# Substitutions in a minibinder against a Chlamydomonas FCP1 homology domain protein

The target was an FCP1 homology domain-containing protein from Chlamydomonas, and the sequence used may represent a single domain. Its site spanned two helical segments, a strand and the adjoining loops. The starting binder had 80 residues and three helices. All structures and binding effects described here, however plausible, were computed and not measured.

Target sequence: MSRPILFLDVDGVLHPLQLEFKDGKLSDEHCFRSSCMLQLARIVKETNAEIVLSSSWRQFDGPKEKLVNALALYDLKYMRWTTLEDVDGSRASQILAFLDVHARQCKSWVILDDEDVTMGRDSLMMLVARQNFVHVDGEKALTEEDANRAIQILKQEEDC

Starting binder sequence: HLIGGLTEAELRRDFRVMAYYLLHPDKTDDEIREQIREAIREHAARVGDSPEEAERFFREMMAIARPVIRETLEEWEREQ

Modelled complex:
């Protein structure tokens, strides 16, 4: 069995949607809130999940480099991302396309996103796996409660 | 050509992913089919503007789902 998968969004998850600006500029020091990064690190440590990037940050080299560096400070990395060939597709569609290639090898995944990926017209699959979605409050970003839920999902508790 | 908000290609992809997700040594093929059937029913009711339209979406999605689920389960068995 391959590692569990954590589909990671960035905006609204690793920092609140209302970012802190100093002198009209976003500080690099605030692009990735330490409390959120520590919770992401806790999820990965406790579950051995592989991070798969599902964020718009996967599209451009500058944001990707900043994300890679931020993750590395917490001993985290990603090696894979959802497709770049359908940039106009919904987040759910891009995640489903990834799972279509890899689902028989992976039975455990979680989605961390501040947008509700289960409410769109193309979210039929999410109705079956609704419990795999941790809907992060984008004003708070990733919390300890969210991380606890993600860990529970990825461990597939045995007391069904 | 949308059926309940999805193209046929999207539906085939989604049903294949659902079938793989539900594969488990302790689940029968019938249990997998029933779970997907209930998901289709819920979605059709959600996107249909009337009971009549919801039933039409349900029938159309089931017609696509049945062969996809069968093919997915058969492929999985051959690879075991």
């Amino acid at each position: 069995m391959s590692r569990p998968i954590l589909f990671l969004d960035v905006d609204g998850v690793l920092h609140p949607l209302q970012l802190e600006f100093k002198d009209g500029k976003l500080s690099d020091e605030h692009c990735f809130r330490s409390s959120c990064m520590l919770q992401l690190a806790r999820i990965v440590k406790e579950t051995n999940a592989e991070i798969v990037l599902s964020s718009s940050w996967r599209q451009f080299d500058g944001p990707k480099e900043k994300l890679v560096n931020a993750l590395a400070l917490y001993d985290l990395k990603y090696m894979r991302w959802t497709t770049l060939e359908d940039v106009d597709g919904s987040r759910a569609s891009q995640i489903l396309a990834f799972l279509d290639v890899h689902a028989r090898q992976c039975k455990s995944w979680v989605i961390l996103d501040d947008e509700d990926v289960t409410m769109g017209r193309d979210s039929l699959m999410m109705l079956v796996a609704r419990q795999n979605f941790v809907h992060v409050d984008g004003e708070k970003a990733l919390t300890e409660e969210d991380a606890n839920r993600a860990i529970q999902i990825l461990k597939q508790e045995e007391d069904c | 050509h949308l059926i309940g908000g999805l193209t046929e290609a999207e539906l085939r992809r989604d049903f294949r992913v659902m079938a793989y997700y539900l594969l488990h040594p302790d689940k029968t093929d019938d249990e997998i089919r029933e779970q997907i059937r209930e998901a289709i029913r819920e979605h059709a009711a959600r996107v249909g503007d009337s009971p009549e339209e919801a039933e039409r979406f349900f029938r159309e999605m089931m017609a696509i789902a049945r062969p996809v689920i069968r093919e997915t389960l058969e492929e999985w068995e051959r690879e075991q």

Each mutant was made from the running best and compared with it. Its substitutions were carried forward only where stated.

## The patch around target Leu124

The first mutant combined Gly4 to Asp, in the binder's N-terminal loop, with Ile40 to Tyr, in helix 2. The original residues grazed target Arg121 and Leu124, respectively. The model indicated a weaker interface. The mutant could not be placed reliably on the target, and neither substitution could be blamed individually.

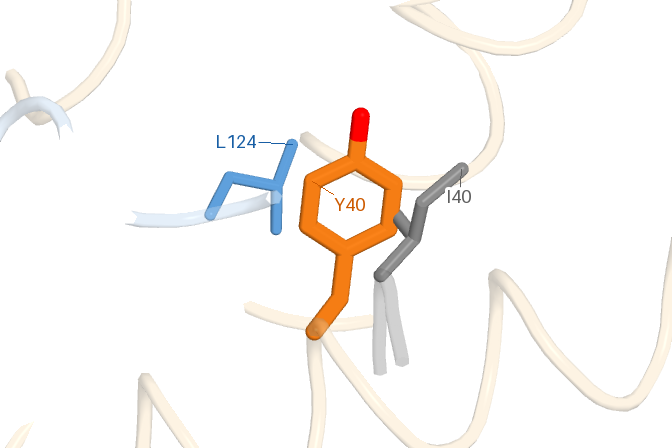
Ile40 to Tyr near target Leu124, overlaid on the earlier pose, with the old side chain gray, the new one orange and target residues blue. Throughout, dashed lines are the polar contacts of just the one model drawn; a bond that most other predictions lack is treated as absent in the text.

His43 to Glu replaced a helix 2 residue that lay against target Leu124 and Leu127. Predicted binding was weakened relative to the running best, and no dependable pose emerged. A carboxylate is costly to bury, and probably suited the two leucines less well than the histidine ring.

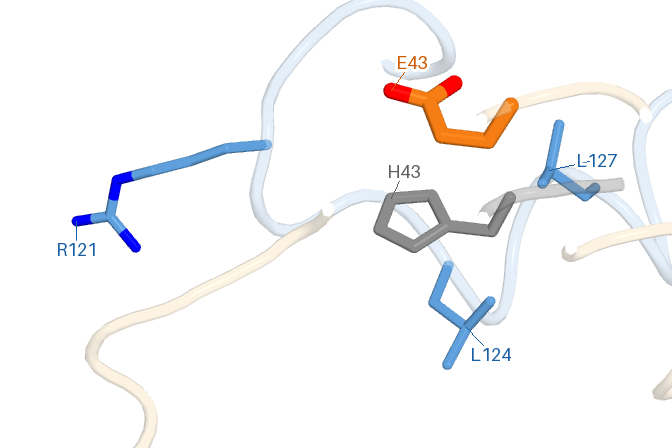
His43 to Glu, overlaid on the earlier pose, with target Arg121, Leu124 and Leu127.

Glu10 to Arg and Phe15 to Gln were made together in helix 1. Glu10 had no persistent partner, while Phe15 rested on target Leu124. The pair appeared to hurt predicted binding severely, leaving the pose uncertain. Loss of aromatic cover over the leucine was a plausible cause, although the altered charge at position 10 could also have contributed.

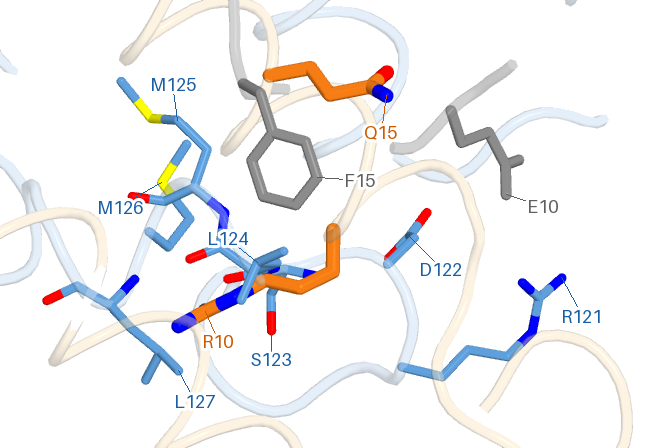
Phe15 to Gln and Glu10 to Arg, overlaid on the earlier pose, beside target residues Arg121 through Leu127.

Met61 to Ile changed a helix 3 residue that only brushed target Leu124. This mutant was expected to bind about as tightly as the running best. Ile61 made fuller contact with Leu124, but binder Leu6 and Phe15 lost theirs, suggesting that the nonpolar packing had merely been redistributed.

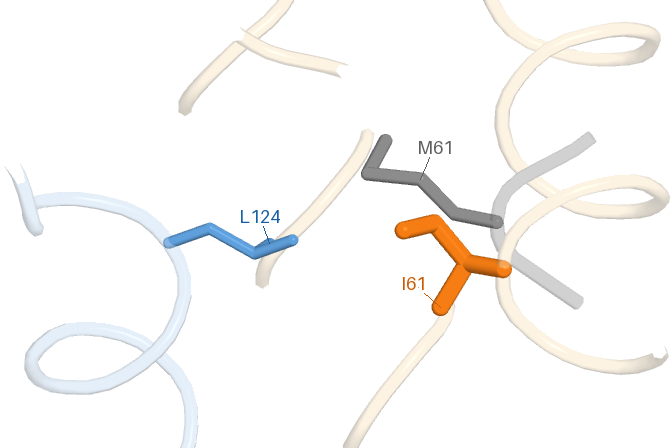
Met61 to Ile beside target Leu124, with the old binder overlaid on the new pose.

## Helix 1, from target Asp100 to Val128

Arg13 to Trp altered a helix 1 side chain that lay across target Leu96 and Asp100. According to the model, it weakened the interface, and no reliable placement was found. Arginine offers a flexible hydrocarbon stem and a positive tip, which probably matched this mixed surface better than a rigid, neutral ring.

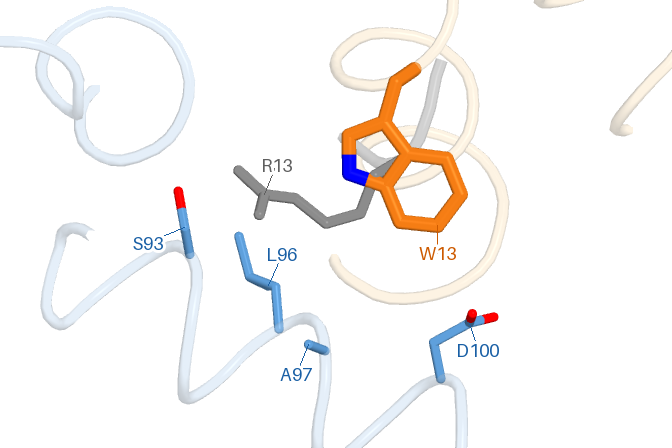
Arg13 to Trp with target Ser93, Leu96, Ala97 and Asp100.

Arg16 to Gln removed the helix 1 charge that formed a salt bridge with target Asp100. Computed binding fell far below that of the running best, and the pose was unresolved. Glutamine can donate hydrogen bonds but cannot balance the acid's charge, the likely reason for the loss.

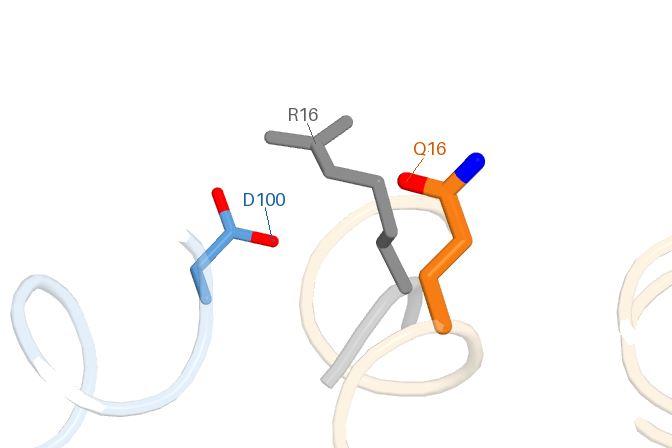
Arg16 to Gln beside target Asp100.

Met18 to Arg, in helix 1, was paired with Glu75 to Ala, in helix 3. Met18 nestled among target Leu124, Met125 and Val128, whereas Glu75 had no regular contact. The combination seemed to impair predicted binding. With two substitutions and no trustworthy pose, the cause could not be assigned.

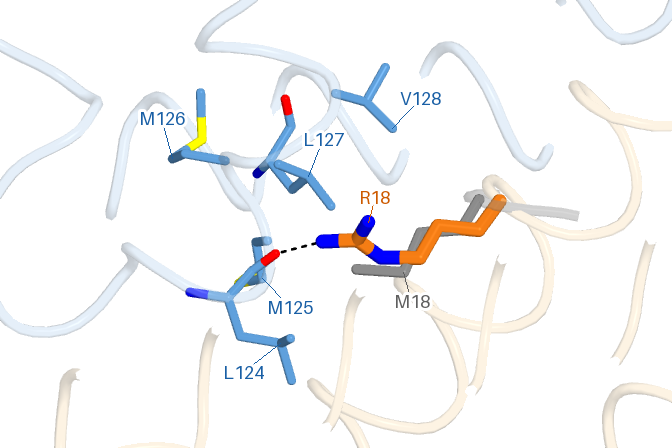
Met18 to Arg with target residues Leu124 through Val128.

Arg13 to Asn returned to the helix 1 position over target Leu96 and Asp100. The mutant was predicted to bind much less tightly, again without a credible pose. Asparagine lacks arginine's reach and charge and is a poorer helix former. Together with the tryptophan result, this suggested a need for a long, positive side chain.

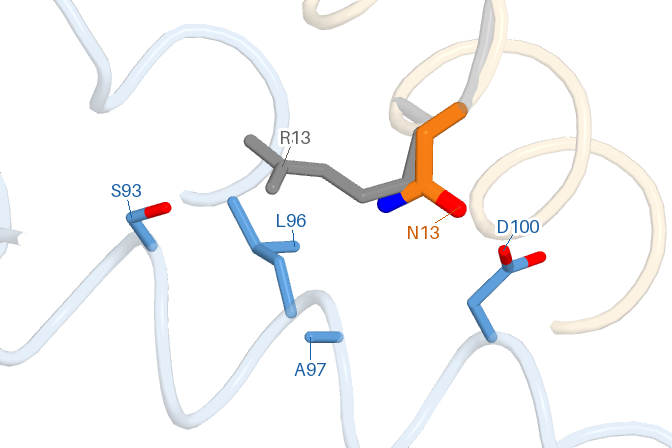
Arg13 to Asn, overlaid on the earlier pose, with target Ser93, Leu96, Ala97 and Asp100.

## The Val128 patch and its rim

Met18 to Ala was combined with Arg46 to Gln. Met18 contacted target Leu124, Met125 and Val128, and Arg46, in helix 2, hydrogen-bonded to the backbone of target Thr118 and Gly120. The model indicated a stronger interface, and this mutant became the running best.

Ala18 only skimmed Val128, and Gln46 had no lasting partner. Elsewhere, binder Tyr20 reached target Gln105, and binder Arg16 approached the like-charged target Arg104. Shorter side chains may have let the helices settle differently, but the contacts did not explain the gain, and neither substitution was tested alone.

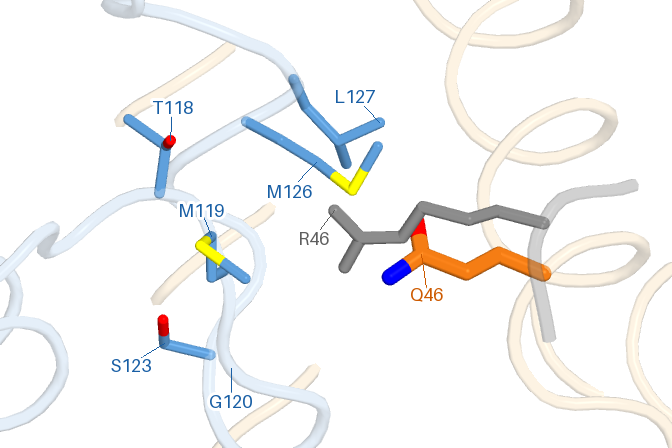
Arg46 to Gln near target Thr118, Met119, Gly120 and Leu127.

Pro25 to Arg changed a residue at the end of helix 1 that made no consistent target contact. Predicted binding improved relative to the running best, and the substitution was kept. Arg25 lightly touched target Gln131 and Asn132, and binder His24 came against target Gln105 and Lys107. Removing proline may have freed the helix end to fit this rim. The gain came despite loss of the Arg16 salt bridge and a hydrogen bond from the binder's Leu23 to target Lys107, so that particular bridge was not indispensable in every pose.

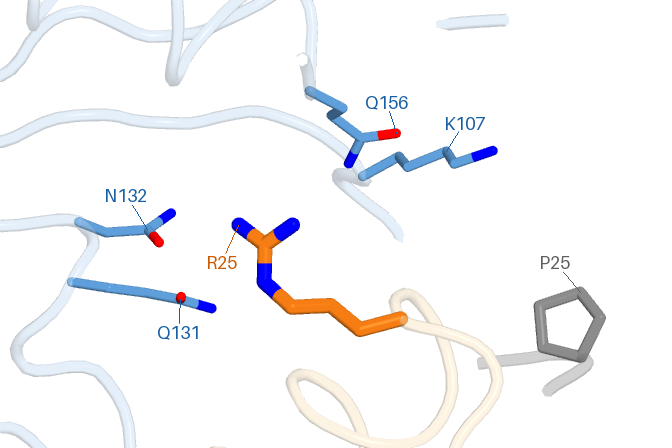
Pro25 to Arg with target Lys107, Gln131, Asn132 and Gln156, the old binder overlaid on the new pose.

## Binder loops and the periphery

Leu6 to Arg altered an N-terminal loop residue lying against target Arg121 and Asp122. The substitution appeared to hurt predicted binding. Arg6 kept both neighbors but formed no salt bridge with Asp122, and binder Val17 lost contact with target Leu99. A positive charge beside Arg121 may have been unfavorable.

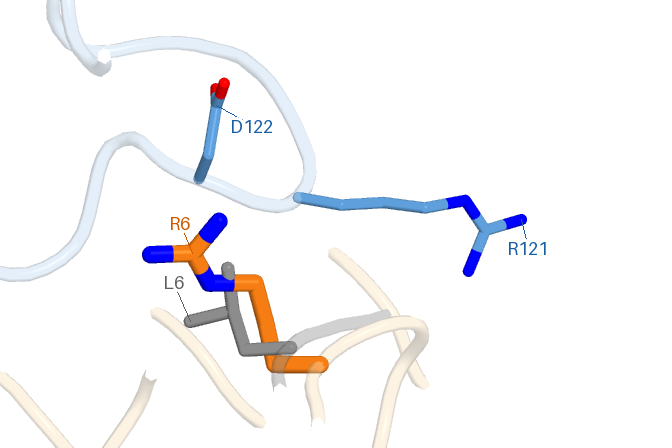
Leu6 to Arg with target Arg121 and Asp122.

Asp26 to Gly changed a residue in the loop after helix 1 that had no stable target partner. The mutant was expected to bind about as tightly as the running best. Gly26 also stayed clear of the target. Binder His24 exchanged its contact with target Gln105 for a hydrogen bond to the target's Ala103 backbone, apparently an even trade.

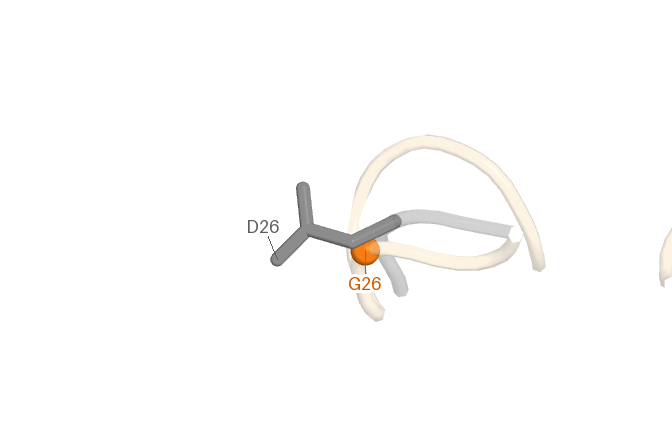
Asp26 to Gly, with no target residue close enough to be drawn.

Glu60 to Leu replaced a helix 3 residue that also lay outside the interface. The model indicated weaker binding. Leu60 found no partner, and the mutant regained the Arg16 salt bridge while binder His24 lost target Gln105. The contacts offered no clear explanation, though an indirect effect on the helical bundle was possible.

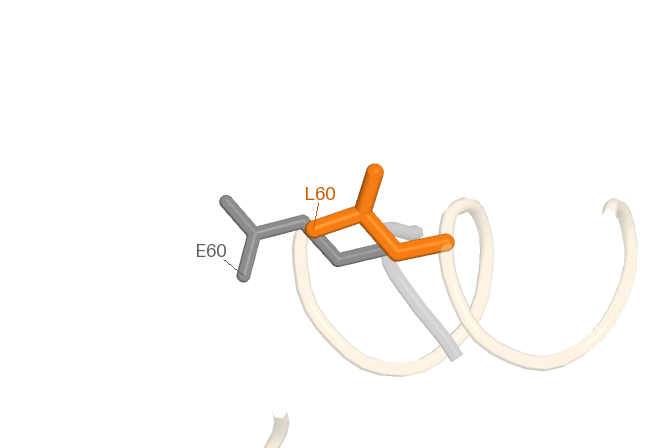
Glu60 to Leu, with no target residue near enough to be shown.

Glu42 to Asp shortened a helix 2 residue that touched target Leu127 and formed a salt bridge with target Arg130. Computed binding was essentially unchanged. Asp42 only just reached Arg130, while binder Val17 gained contact with target Leu96. Either the salt bridge contributed little or the new packing compensated for it.

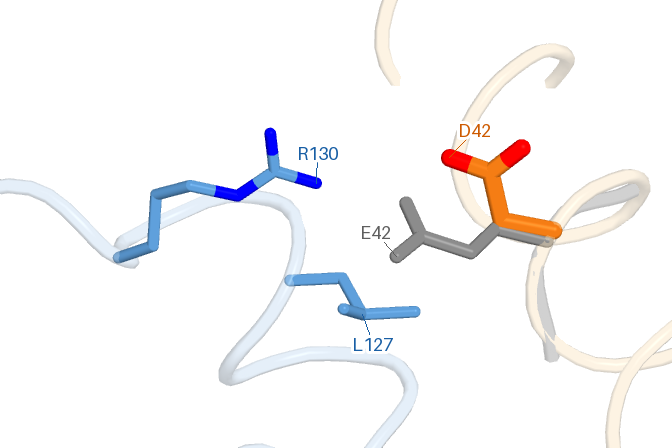
Glu42 to Asp with target Leu127 and Arg130.

Gly4 to Ala added a methyl group where the N-terminal loop grazed target Arg121. This seemed to reduce predicted binding. Ala4 made no sustained contact, and binder His24 lost target Gln105, although the Arg16 salt bridge returned. The loop may have relied on glycine's backbone freedom, which would also fit the earlier mutant containing Asp4.

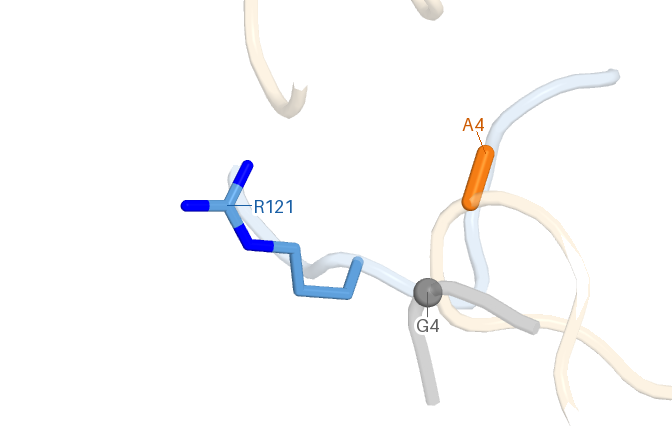
Gly4 to Ala near target Arg121.

## The faces toward target Val128, Arg104 and Arg121

Ala18 to Arg lengthened a helix 1 residue that now sat against target Val128. The mutant was predicted to bind about as tightly as the running best. Arg18 contacted target Leu127 and Val128, but binder Tyr21 lost target Met125 and Val128, so gains and losses may have canceled. Arginine was thus tolerated here, and the earlier loss with Arg18 may have reflected the accompanying Glu75 to Ala, the different background or the comparison with methionine.

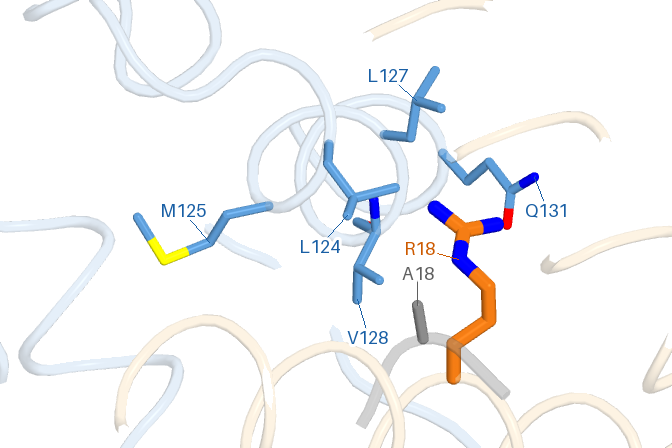
Ala18 to Arg with target Leu124, Met125, Leu127, Val128 and Gln131.

Tyr20 to Arg replaced a helix 1 ring that leaned on target Arg104. The model indicated a stronger interface, and the substitution was carried forward. Arg20 kept that contact and added a hydrogen bond to the Arg104 backbone. The Arg16 salt bridge and the contact of binder Val17 with target Leu96 also returned. Because both had appeared in mutants that did not improve, the new hydrogen bond was the likelier cause, apparently outweighing repulsion between the arginines.

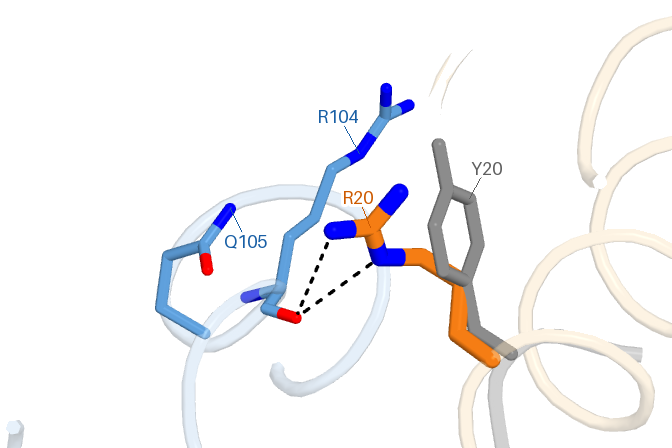
Tyr20 to Arg with target Arg104 and Gln105.

Gly5 to Tyr changed an N-terminal loop residue in marginal contact with target Arg121. Predicted binding was about level with the running best. Tyr5 lay against Arg121, a pairing that often suits aromatic rings, but the added contact at this edge appeared to be worth little.

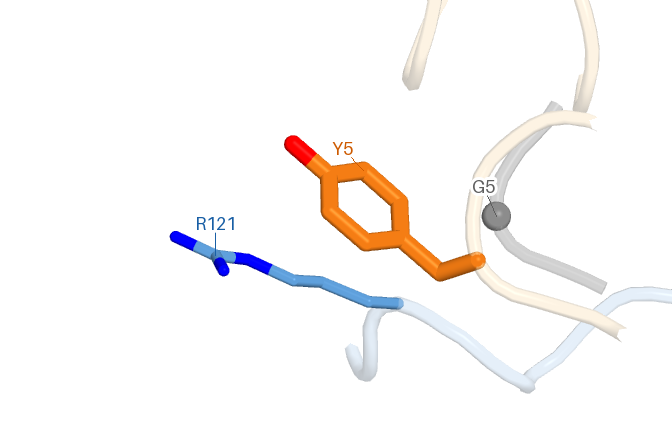
Gly5 to Tyr beside target Arg121.

## The interface as a whole

The best design carried Met18 to Ala, Tyr20 to Arg, Pro25 to Arg and Arg46 to Gln. It was predicted to bind far better than the starting binder, with a confidently modelled interface.

Final binder sequence: HLIGGLTEAELRRDFRVAARYLLHRDKTDDEIREQIREAIREHAAQVGDSPEEAERFFREMMAIARPVIRETLEEWEREQ

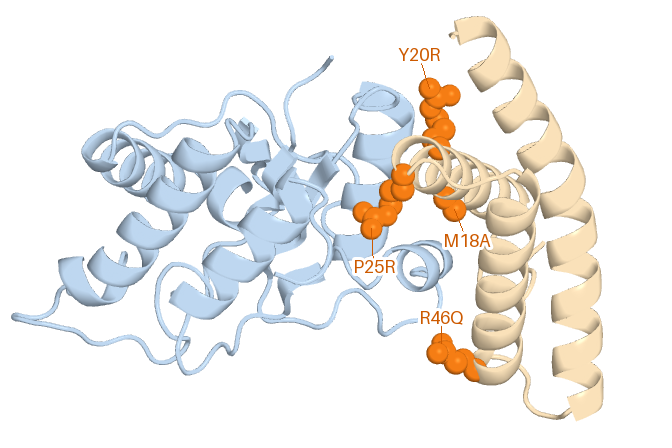
The final complex, with the target pale blue, the binder pale orange and side chains that differ from the start shown as orange spheres.

The predictions favored a binder whose helix 1 carried most of the interface. They preferred long, positive side chains at binder positions 13 and 16, facing target Asp100, and nonpolar cover for target Leu124, supplied by Leu6, Phe15 and the ring of His43. Binder Val17 covered target Leu96, Leu99 and Met125, while Tyr21 lay among target Trp109, Met125 and Val128 and hydrogen-bonded to Asn132, although neither binder residue was varied. Position 18 needed no bulk, at least alongside Gln46. At the rim, the predictions favored arginine at position 20, donating a hydrogen bond to the target backbone, and arginine over proline at 25.

They disfavored neutral replacements for Arg13 or Arg16, an acid at 43, a positive charge at 6, leucine at 60 and replacement of Gly4. Extra contact alone, as at positions 5 and 61, brought no predicted gain.